# Side-chain swaps in an antibody Fv against an ATP-cone domain-containing protein

The target was an ATP-cone domain-containing protein from unclassified Candidatus Saccharibacteria.

Target sequence: MNMGGPITHVVKNSHHRHPEPFDREKLHKSIVAACLSSGAPAGHAESMARRVVGEVEAWVESRPEVTSNDIRRVASQGLRTYHPDASFLYEHHRSTL

Starting Fv, with heavy (HC) and light (LC) chains each numbered sequentially: VH: QVQLQESGPGLVKPSETLSLTCTVSGFSVRVAFLHWVRQAPGKGLEWLGVIYNDGNTDYNTPFTSRLTISVDTSKNQFSLKLSSVTAADTAVYYCAREHWSALDHWGQGTLVTVSS VL: EIVLTQSPDFQSVTPKEKVTITCRASQSVGSGLHWYQQKPDQSPKLLIKHVSQSVSGIPSRFSGSGSGTDFTLTINSLEAEDAATYYCQQAYYQPLTFGQGTKLEIK

Folding the sequences together gives this model.
């Protein structure tokens, strides 16, 4: 949830796609999925995802536009702190955003 | 530059509510993870809880029934309320900011004494 | 809850000596282990993050190492201003927990 700040838009690599608003729930789900696929317990997967998403939101806060690759890079960097295997899976998924 | 400062009454009577405010500058509480940590005189550090940028909170187990952490984005502040205090709650209370899991900036701390 | 046990509790040290403080976790905390310095009547200050990462403004004589459950803070050439209490802290599991502290004094 964006608590009253400017909306960041995500630019995709696909042809002629319009930028989309940053979607924290989509990122959260992608990270949880990577954590679960790496064997993390469900409660820990949710905790790691909450922290990584919050740090990404802080990073995008003053940026009107970012690329989906920027999001992937920042999120995978943050997730590596908690779970390197999950970070690798997340980083190498084609449709994380 | 990042700064945090605690404020509130230094003396609270037993059974009443301890109430503190942390005023923040150099970053927005809207996008931060914000913690309260306390330290009883001559003792170590005890984590109380965190408020996330989405308004959710997590509290240390002994405090789940007594602790409330909240944020006021219009004043760039966050606060702590600890109900039903006893002498065991006498401590220096710190607010702190989390950045990539580390508490990288702390307030100066404020001593709260619980006494009749 | 993750218990962090520091060693020693107290050490009286001579300037220029190498000082080592250990922190043992009751279970693995990944790289979510941080070190703080607290001087008398001051708030804690972050010294080392994520086991071994430097922090801007912290002298290079401070370093961290370790993995799994065993971690070490090293002060390679102690200065008089390093007299303080040092805490390790884990942020991998909630609740966040701190070690009991190691107090360094200057002889």
């Amino acid at each position: 949830m964006n608590m009253g700040g400017p909306i960041t838009h995500v630019v995709k690599n696909s042809h002629h796609r319009h930028p989309e608003p940053f979607d924290r729930e989509k990122l959260h789900k992608s990270i949880v999925a990577a954590c679960l696929s790496s064997g993390a317990p469900a409660g820990h997967a949710e905790s790691m995802a909450r922290r990584v998403v919050g740090e990404v939101e802080a990073w995008v806060e003053s940026r009107p536009e970012v690329t989906s690759n920027d999001i992937r890079r920042v999120a995978s960097q943050g997730l590596r702190t908690y779970h390197p295997d999950a970070s690798f899976l997340y980083e190498h998924h084609r449709s994380t955003l | 530059q990042v700064q945090l400062q605690e404020s509130g009454p230094g003396l609270v009577k037993p059974s009443e509510t301890l109430s503190l405010t942390c005023t923040v500058s150099g970053f927005s509480v809207r996008v931060a993870f914000l913690h309260w940590v306390r330290q009883a005189p001559g003792k170590g550090l005890e984590w109380l809880g965190v408020i996330y940028n989405d308004g959710n909170t997590d509290y240390n187990t002994p405090f789940t029934s007594r602790l409330t952490i909240s944020v006021d984005t219009s004043k760039n502040q966050f606060s702590l309320k600890l109900s039903s205090v006893t002498a065991a709650d006498t401590a220096v209370y710190y607010c702190a900011r989390e950045h990539w899991s580390a508490l990288d900036h702390w307030g100066q701390g404020t001593l709260v004494t619980v006494s009749s | 809850e993750i218990v962090l046990t520091q060693s020693p509790d107290f050490q009286s040290v001579t300037p220029k000596e190498k000082v080592t403080i250990t922190c043992r976790a009751s279970q693995s905390v990944g790289s979510g282990l941080h070190w703080y310095q607290q001087k008398p009547d001051q708030s804690p200050k972050l010294l080392i993050k994520h086991v071994s990462q430097s922090v801007s403004g912290i002298p290079s004589r401070f370093s961290g190492s370790g993995s799994g459950t065993d971690f070490t803070l090293t002060i390679n050439s102690l200065e008089a201003e390093d007299a303080a209490t040092y805490y390790c802290q884990q942020a991998y599991y909630q609740p966040l927990t701190f070690g009991q502290g190691t107090k360094l004094e200057i002889k």

All structures and binding effects came from computation rather than measurement.

## 1. HC F33L and HC E98L

HC F33L with HC E98L greatly weakened predicted binding. In the starting design, which remained the template, HC F33 lay against target R51 and G54, and HC E98 formed a salt bridge with R51. The variant could not be placed reliably. Losing that charge pair was a plausible cause, although the two swaps were not separated.

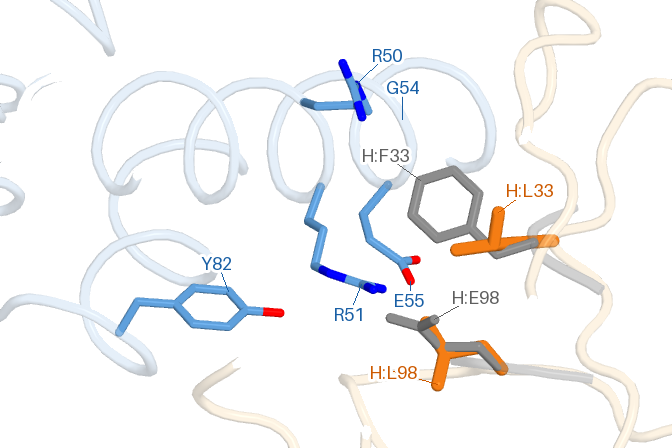
HC E98L and F33L laid onto the template's pose, with old side chains gray, new ones orange and target R50, R51, G54, E55 and Y82 blue. Dashes in these pictures mark polar contacts in a single prediction; a bond that most other predictions lack is treated as absent in the text.

## 2. HC V31M and HC F33S

When HC V31M and HC F33S were introduced into the template, predicted binding improved. In CDR-H1, methionine kept valine's contacts with target A58 and E61, while serine gave up the ring's packing. Hydrogen bonds appeared from HC N53, LC G32 and LC A91 to target R24, T81 and R51, respectively. These may have outweighed losses that included the salt bridge from HC R30 to target E61. Both swaps were carried forward.

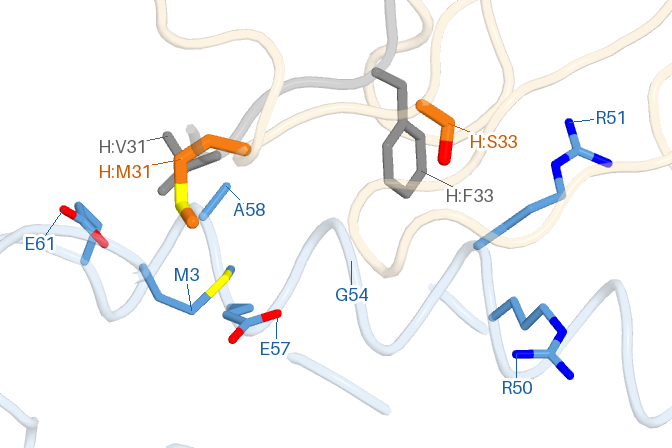
HC V31M and F33S with target R51, G54, A58 and E61.

## 3. HC Y52F and HC D54R

With HC Y52F and HC D54R in place, modelled engagement was far worse than the template's. In CDR-H2, D54 had paired with target R24 and R50. Arginine reached target E57 instead but put a positive charge beside R24, while HC F52 lacked tyrosine's contact with target R51, and the pose shifted. Charge reversal probably contributed, and neither swap was kept.

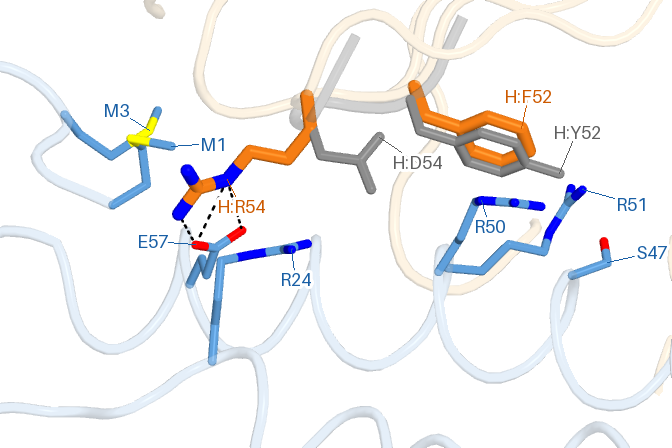
HC D54R and Y52F with target R24, R50, R51 and E57.

## 4. HC E98Y and LC S31Y

HC E98Y with LC S31Y sharply reduced computed binding. HC E98, in CDR-H3, had bridged to target R51 and hydrogen-bonded to Y82, while LC S31 had bonded to the backbone of target R80. No dependable complex emerged, so lost charge pairing and crowding by the rings were only possible explanations. The template stood.

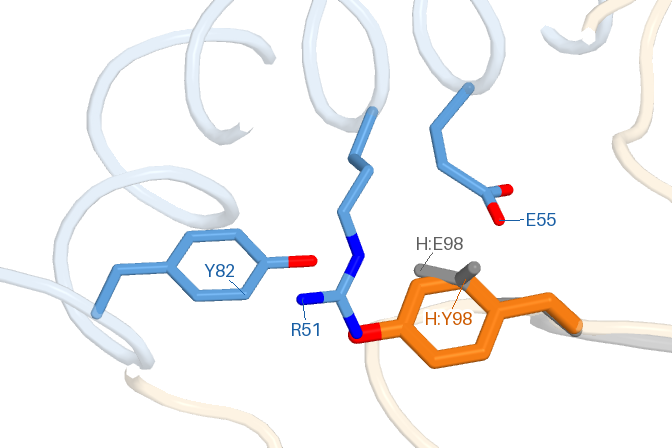
HC E98Y laid onto the template's pose beside target R51, E55 and Y82.

## 5. HC M31W and HC W100N

When HC M31W and HC W100N were introduced, predicted binding fell steeply, and the pair was dropped. HC M31 had rested on target A58 and E61, and HC W100 in CDR-H3 on target E55, V74 and G78. The variant's placement was uncertain, but a small, polar asparagine seemed unlikely to cover that helical surface as tryptophan had.

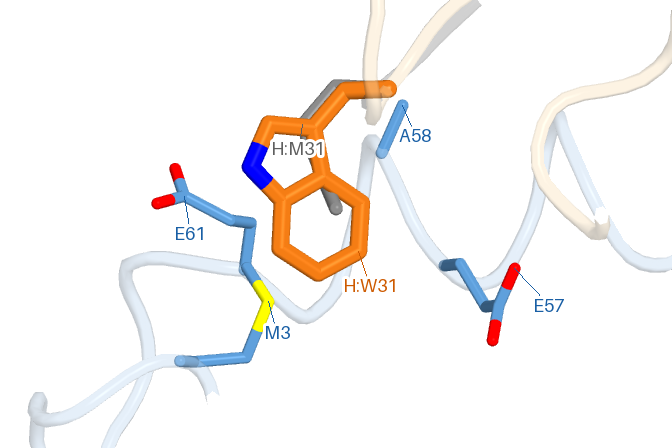
HC M31W with target M3, E57, A58 and E61.

## 6. HC N53Y and HC E98W

With HC N53Y and HC E98W, the Fv was predicted to engage the target far less well than the template, which was retained. HC N53 had hydrogen-bonded to target R24 and E57; the new contacts could not be established. Like the earlier swaps at HC 98, this one removed the acid facing target R51, suggesting that the charge mattered, though each came with a second change.

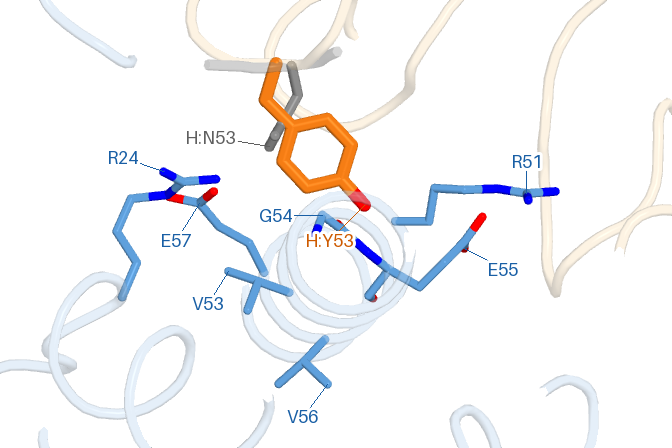
HC N53Y laid onto the template's pose near target R24, G54 and E57.

## 7. LC Y93R

LC Y93R alone greatly weakened predicted binding and was discarded. Both side chains at this CDR-L3 position lay against target H44, so the contacts did not explain the loss. An aromatic ring may have suited the histidine better than a flexible, positively charged chain.

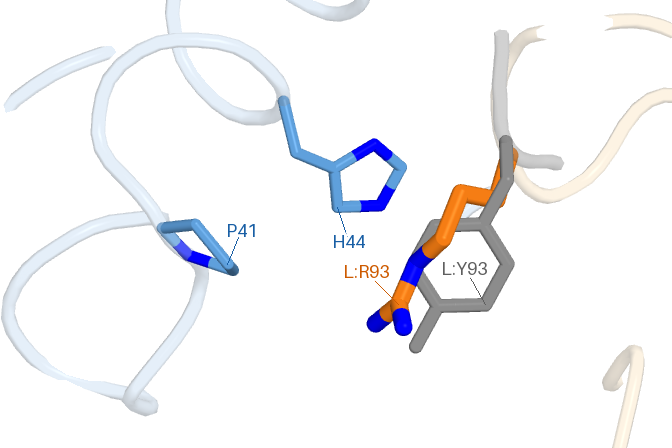
LC Y93R with target P41 and H44.

## 8. LC G32A

When LC G32A was introduced, computed binding improved. This CDR-L1 residue made the same backbone-to-backbone hydrogen bond with target T81 before and after, so no new contact accounted for the gain. Alanine is less flexible than glycine and may have steadied the loop. The swap joined the template.

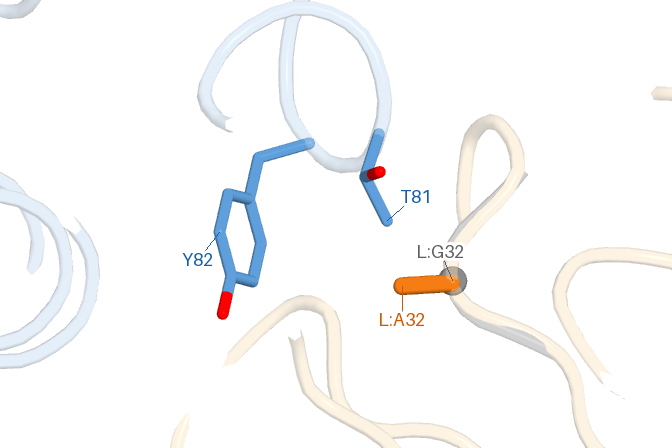
LC G32A with target T81 and Y82.

## 9. HC S33N and HC S101I

With HC S33N and HC S101I in place, modelled engagement was worse than the template's. Asparagine only grazed target R50 and R51, while isoleucine extended serine's contact with target Y82 to R51 and T81. The added packing did not explain the decline, although a branched, nonpolar group may have fitted poorly beside the arginine. Both serines were retained.

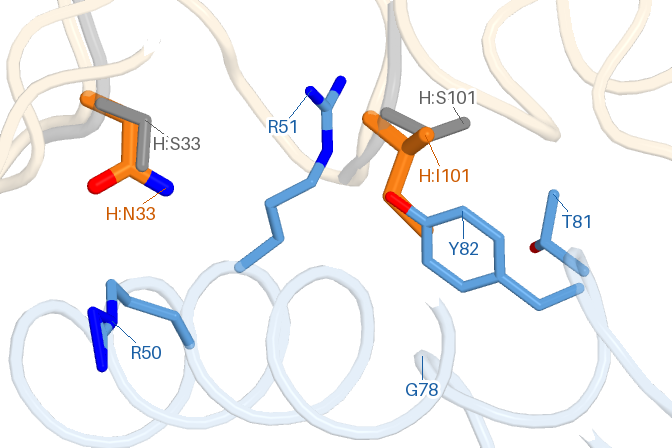
HC S101I and S33N with target R50, R51, T81 and Y82.

## 10. HC Y52W and LC Y92F

HC Y52W with LC Y92F weakened predicted binding and was not adopted. Tryptophan still lay against target R50 and R51, and phenylalanine reached target H44 and H83 as well as Y82. However, HC D54 lost its salt bridge to target R24, and HC M31 its contact with target A58. These indirect losses may have offset the local gains.

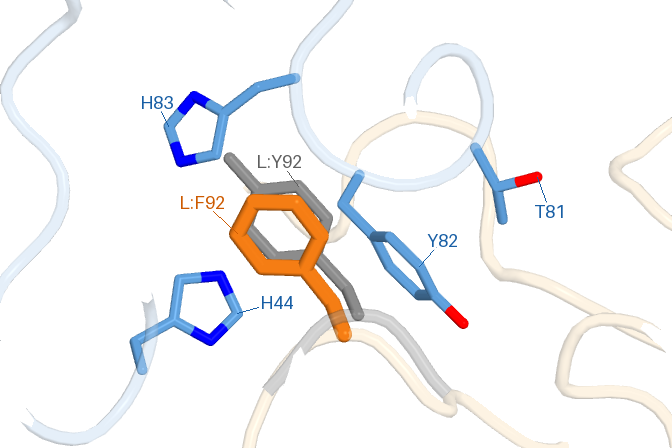
LC Y92F with target H44, T81, Y82 and H83.

## 11. HC N56E and HC W100L

When HC N56E and HC W100L were introduced, computed binding became much weaker. Glutamate touched target R50, as asparagine had, without forming a salt bridge. Leucine kept the backbone hydrogen bond and packing with target E55 but no longer reached V56, V74 or G78, suggesting that hydrophobicity could not replace tryptophan's size. The template was unchanged.

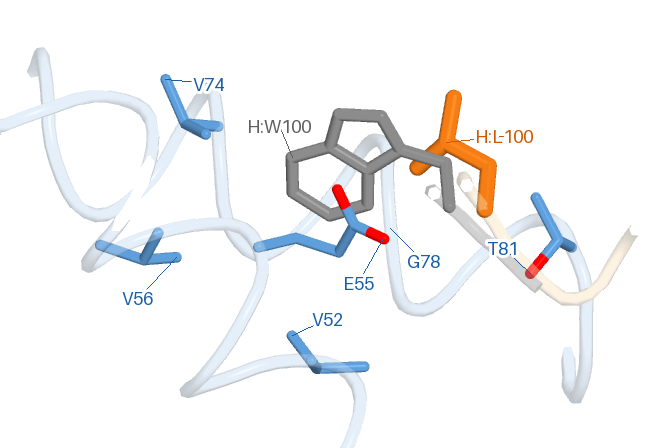
HC W100L with target E55, V56, V74 and G78.

## 12. HC S101D and LC A32M

With HC S101D and LC A32M in place, predicted engagement fell far below the template's. The original small residues had met neighbouring target positions, Y82 and T81 respectively. The variant gave no trustworthy binding geometry and was set aside. A buried charge or a long side chain may have been hard to accommodate there.

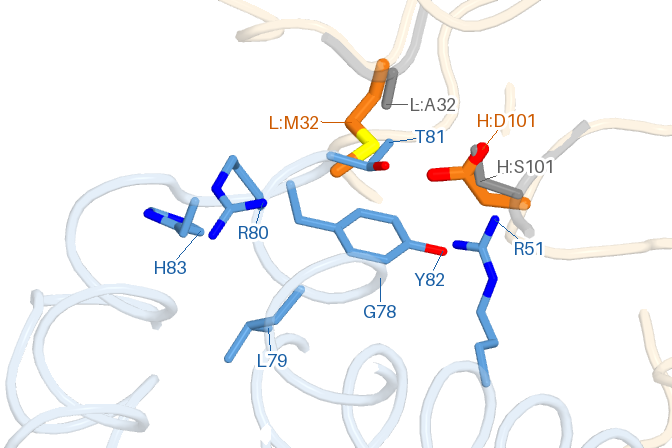
LC A32M and HC S101D laid onto the template's pose near target R51, T81 and Y82.

## 13. LC Y93H

LC Y93H left predicted binding essentially unchanged. Tyrosine had contacted target H44 and M48, whereas histidine lost M48 but added a hydrogen bond to H44. Alongside the arginine result, this apparently even trade suggested a preference for a ring. Tyrosine stayed in the template.

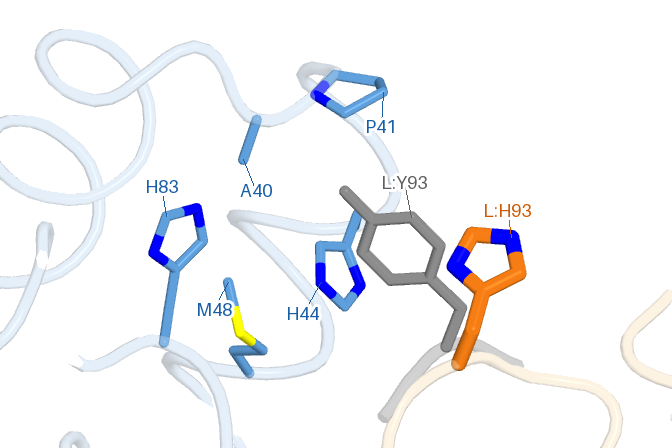
LC Y93H with target P41, H44 and M48.

## 14. HC W100Q

When HC W100Q was introduced alone, modelled binding was greatly weakened, and the swap was rejected. The backbone hydrogen bond to target E55 survived, but packing against E55, V56, V74 and G78 disappeared. This isolated the importance of tryptophan and, in agreement with rounds 5 and 11, pointed to its broad ring surface as the reason.

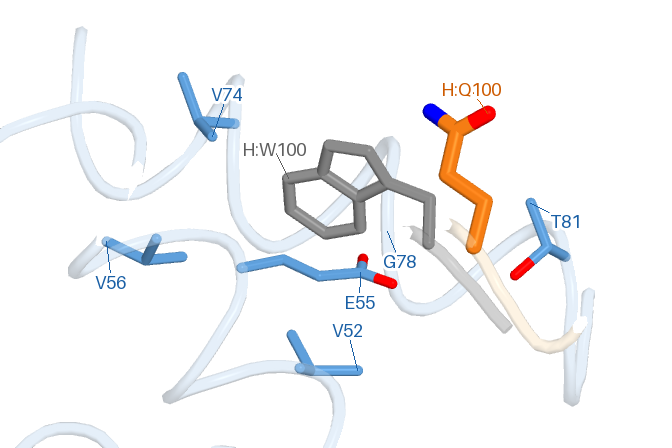
HC W100Q with target E55, V56, V74 and G78.

## 15. HC M31W and LC Q94E

With HC M31W and LC Q94E in place, the Fv was predicted to engage the target better than the template did. Tryptophan covered target E57, A58 and E61, as methionine had, and glutamate turned a glancing CDR-L3 contact into a hydrogen bond with target S47. HC N53 exchanged its bonds to target R24 and E57 for one to the G54 backbone, while HC D54 lost target R24 and settled against R50.

Both swaps were kept, though neither could be credited alone. The tolerance of HC W31 here suggested that HC W100N had driven the loss in round 5.

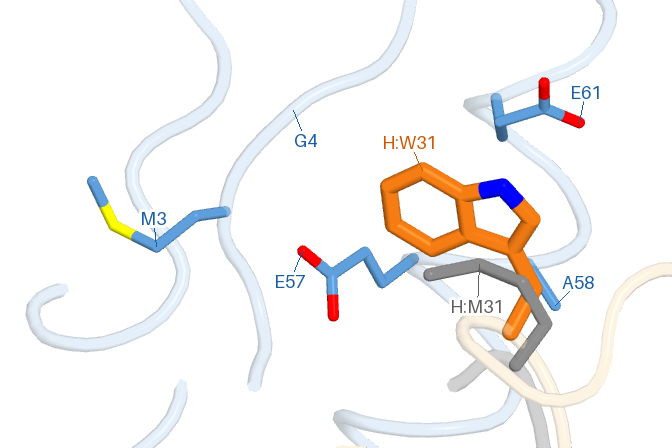
HC M31W with target M3, G4, E57, A58 and E61.

## Best design and the target's preferences

The round 15 variant ranked highest, with predicted binding far better than that of the start. It differed by HC V31W, HC F33S, LC G32A and LC Q94E.

Final sequence: VH: QVQLQESGPGLVKPSETLSLTCTVSGFSVRWASLHWVRQAPGKGLEWLGVIYNDGNTDYNTPFTSRLTISVDTSKNQFSLKLSSVTAADTAVYYCAREHWSALDHWGQGTLVTVSS VL: EIVLTQSPDFQSVTPKEKVTITCRASQSVGSALHWYQQKPDQSPKLLIKHVSQSVSGIPSRFSGSGSGTDFTLTINSLEAEDAATYYCQQAYYEPLTFGQGTKLEIK

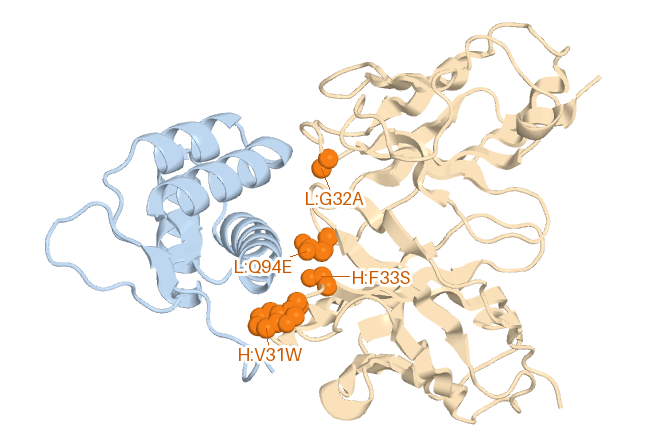
The final complex, with the target pale blue, the binder pale orange and side chains that differ from the start as orange spheres.

The predictions most clearly favored tryptophan at HC 100, spread across target E55, V56, V74 and G78. On the evidence of paired swaps, they also favored acids at HC 98 and HC 54, opposite target R51 and R50. Tyrosine or histidine suited LC 93 beside target H44, and alanine suited LC 32 near target T81 and Y82. The best combination also placed a large hydrophobic residue at HC 31, serines at HC 33 and HC 101, tyrosines at HC 52 and LC 92, and a hydrogen-bonding glutamate at LC 94.

The predictions disfavored smaller residues at HC 100 and arginine at LC 93, along with pairs that removed the arginine-facing acids or put bulk or charge beside target T81 and Y82. Additional contacts alone did not reliably improve predicted binding.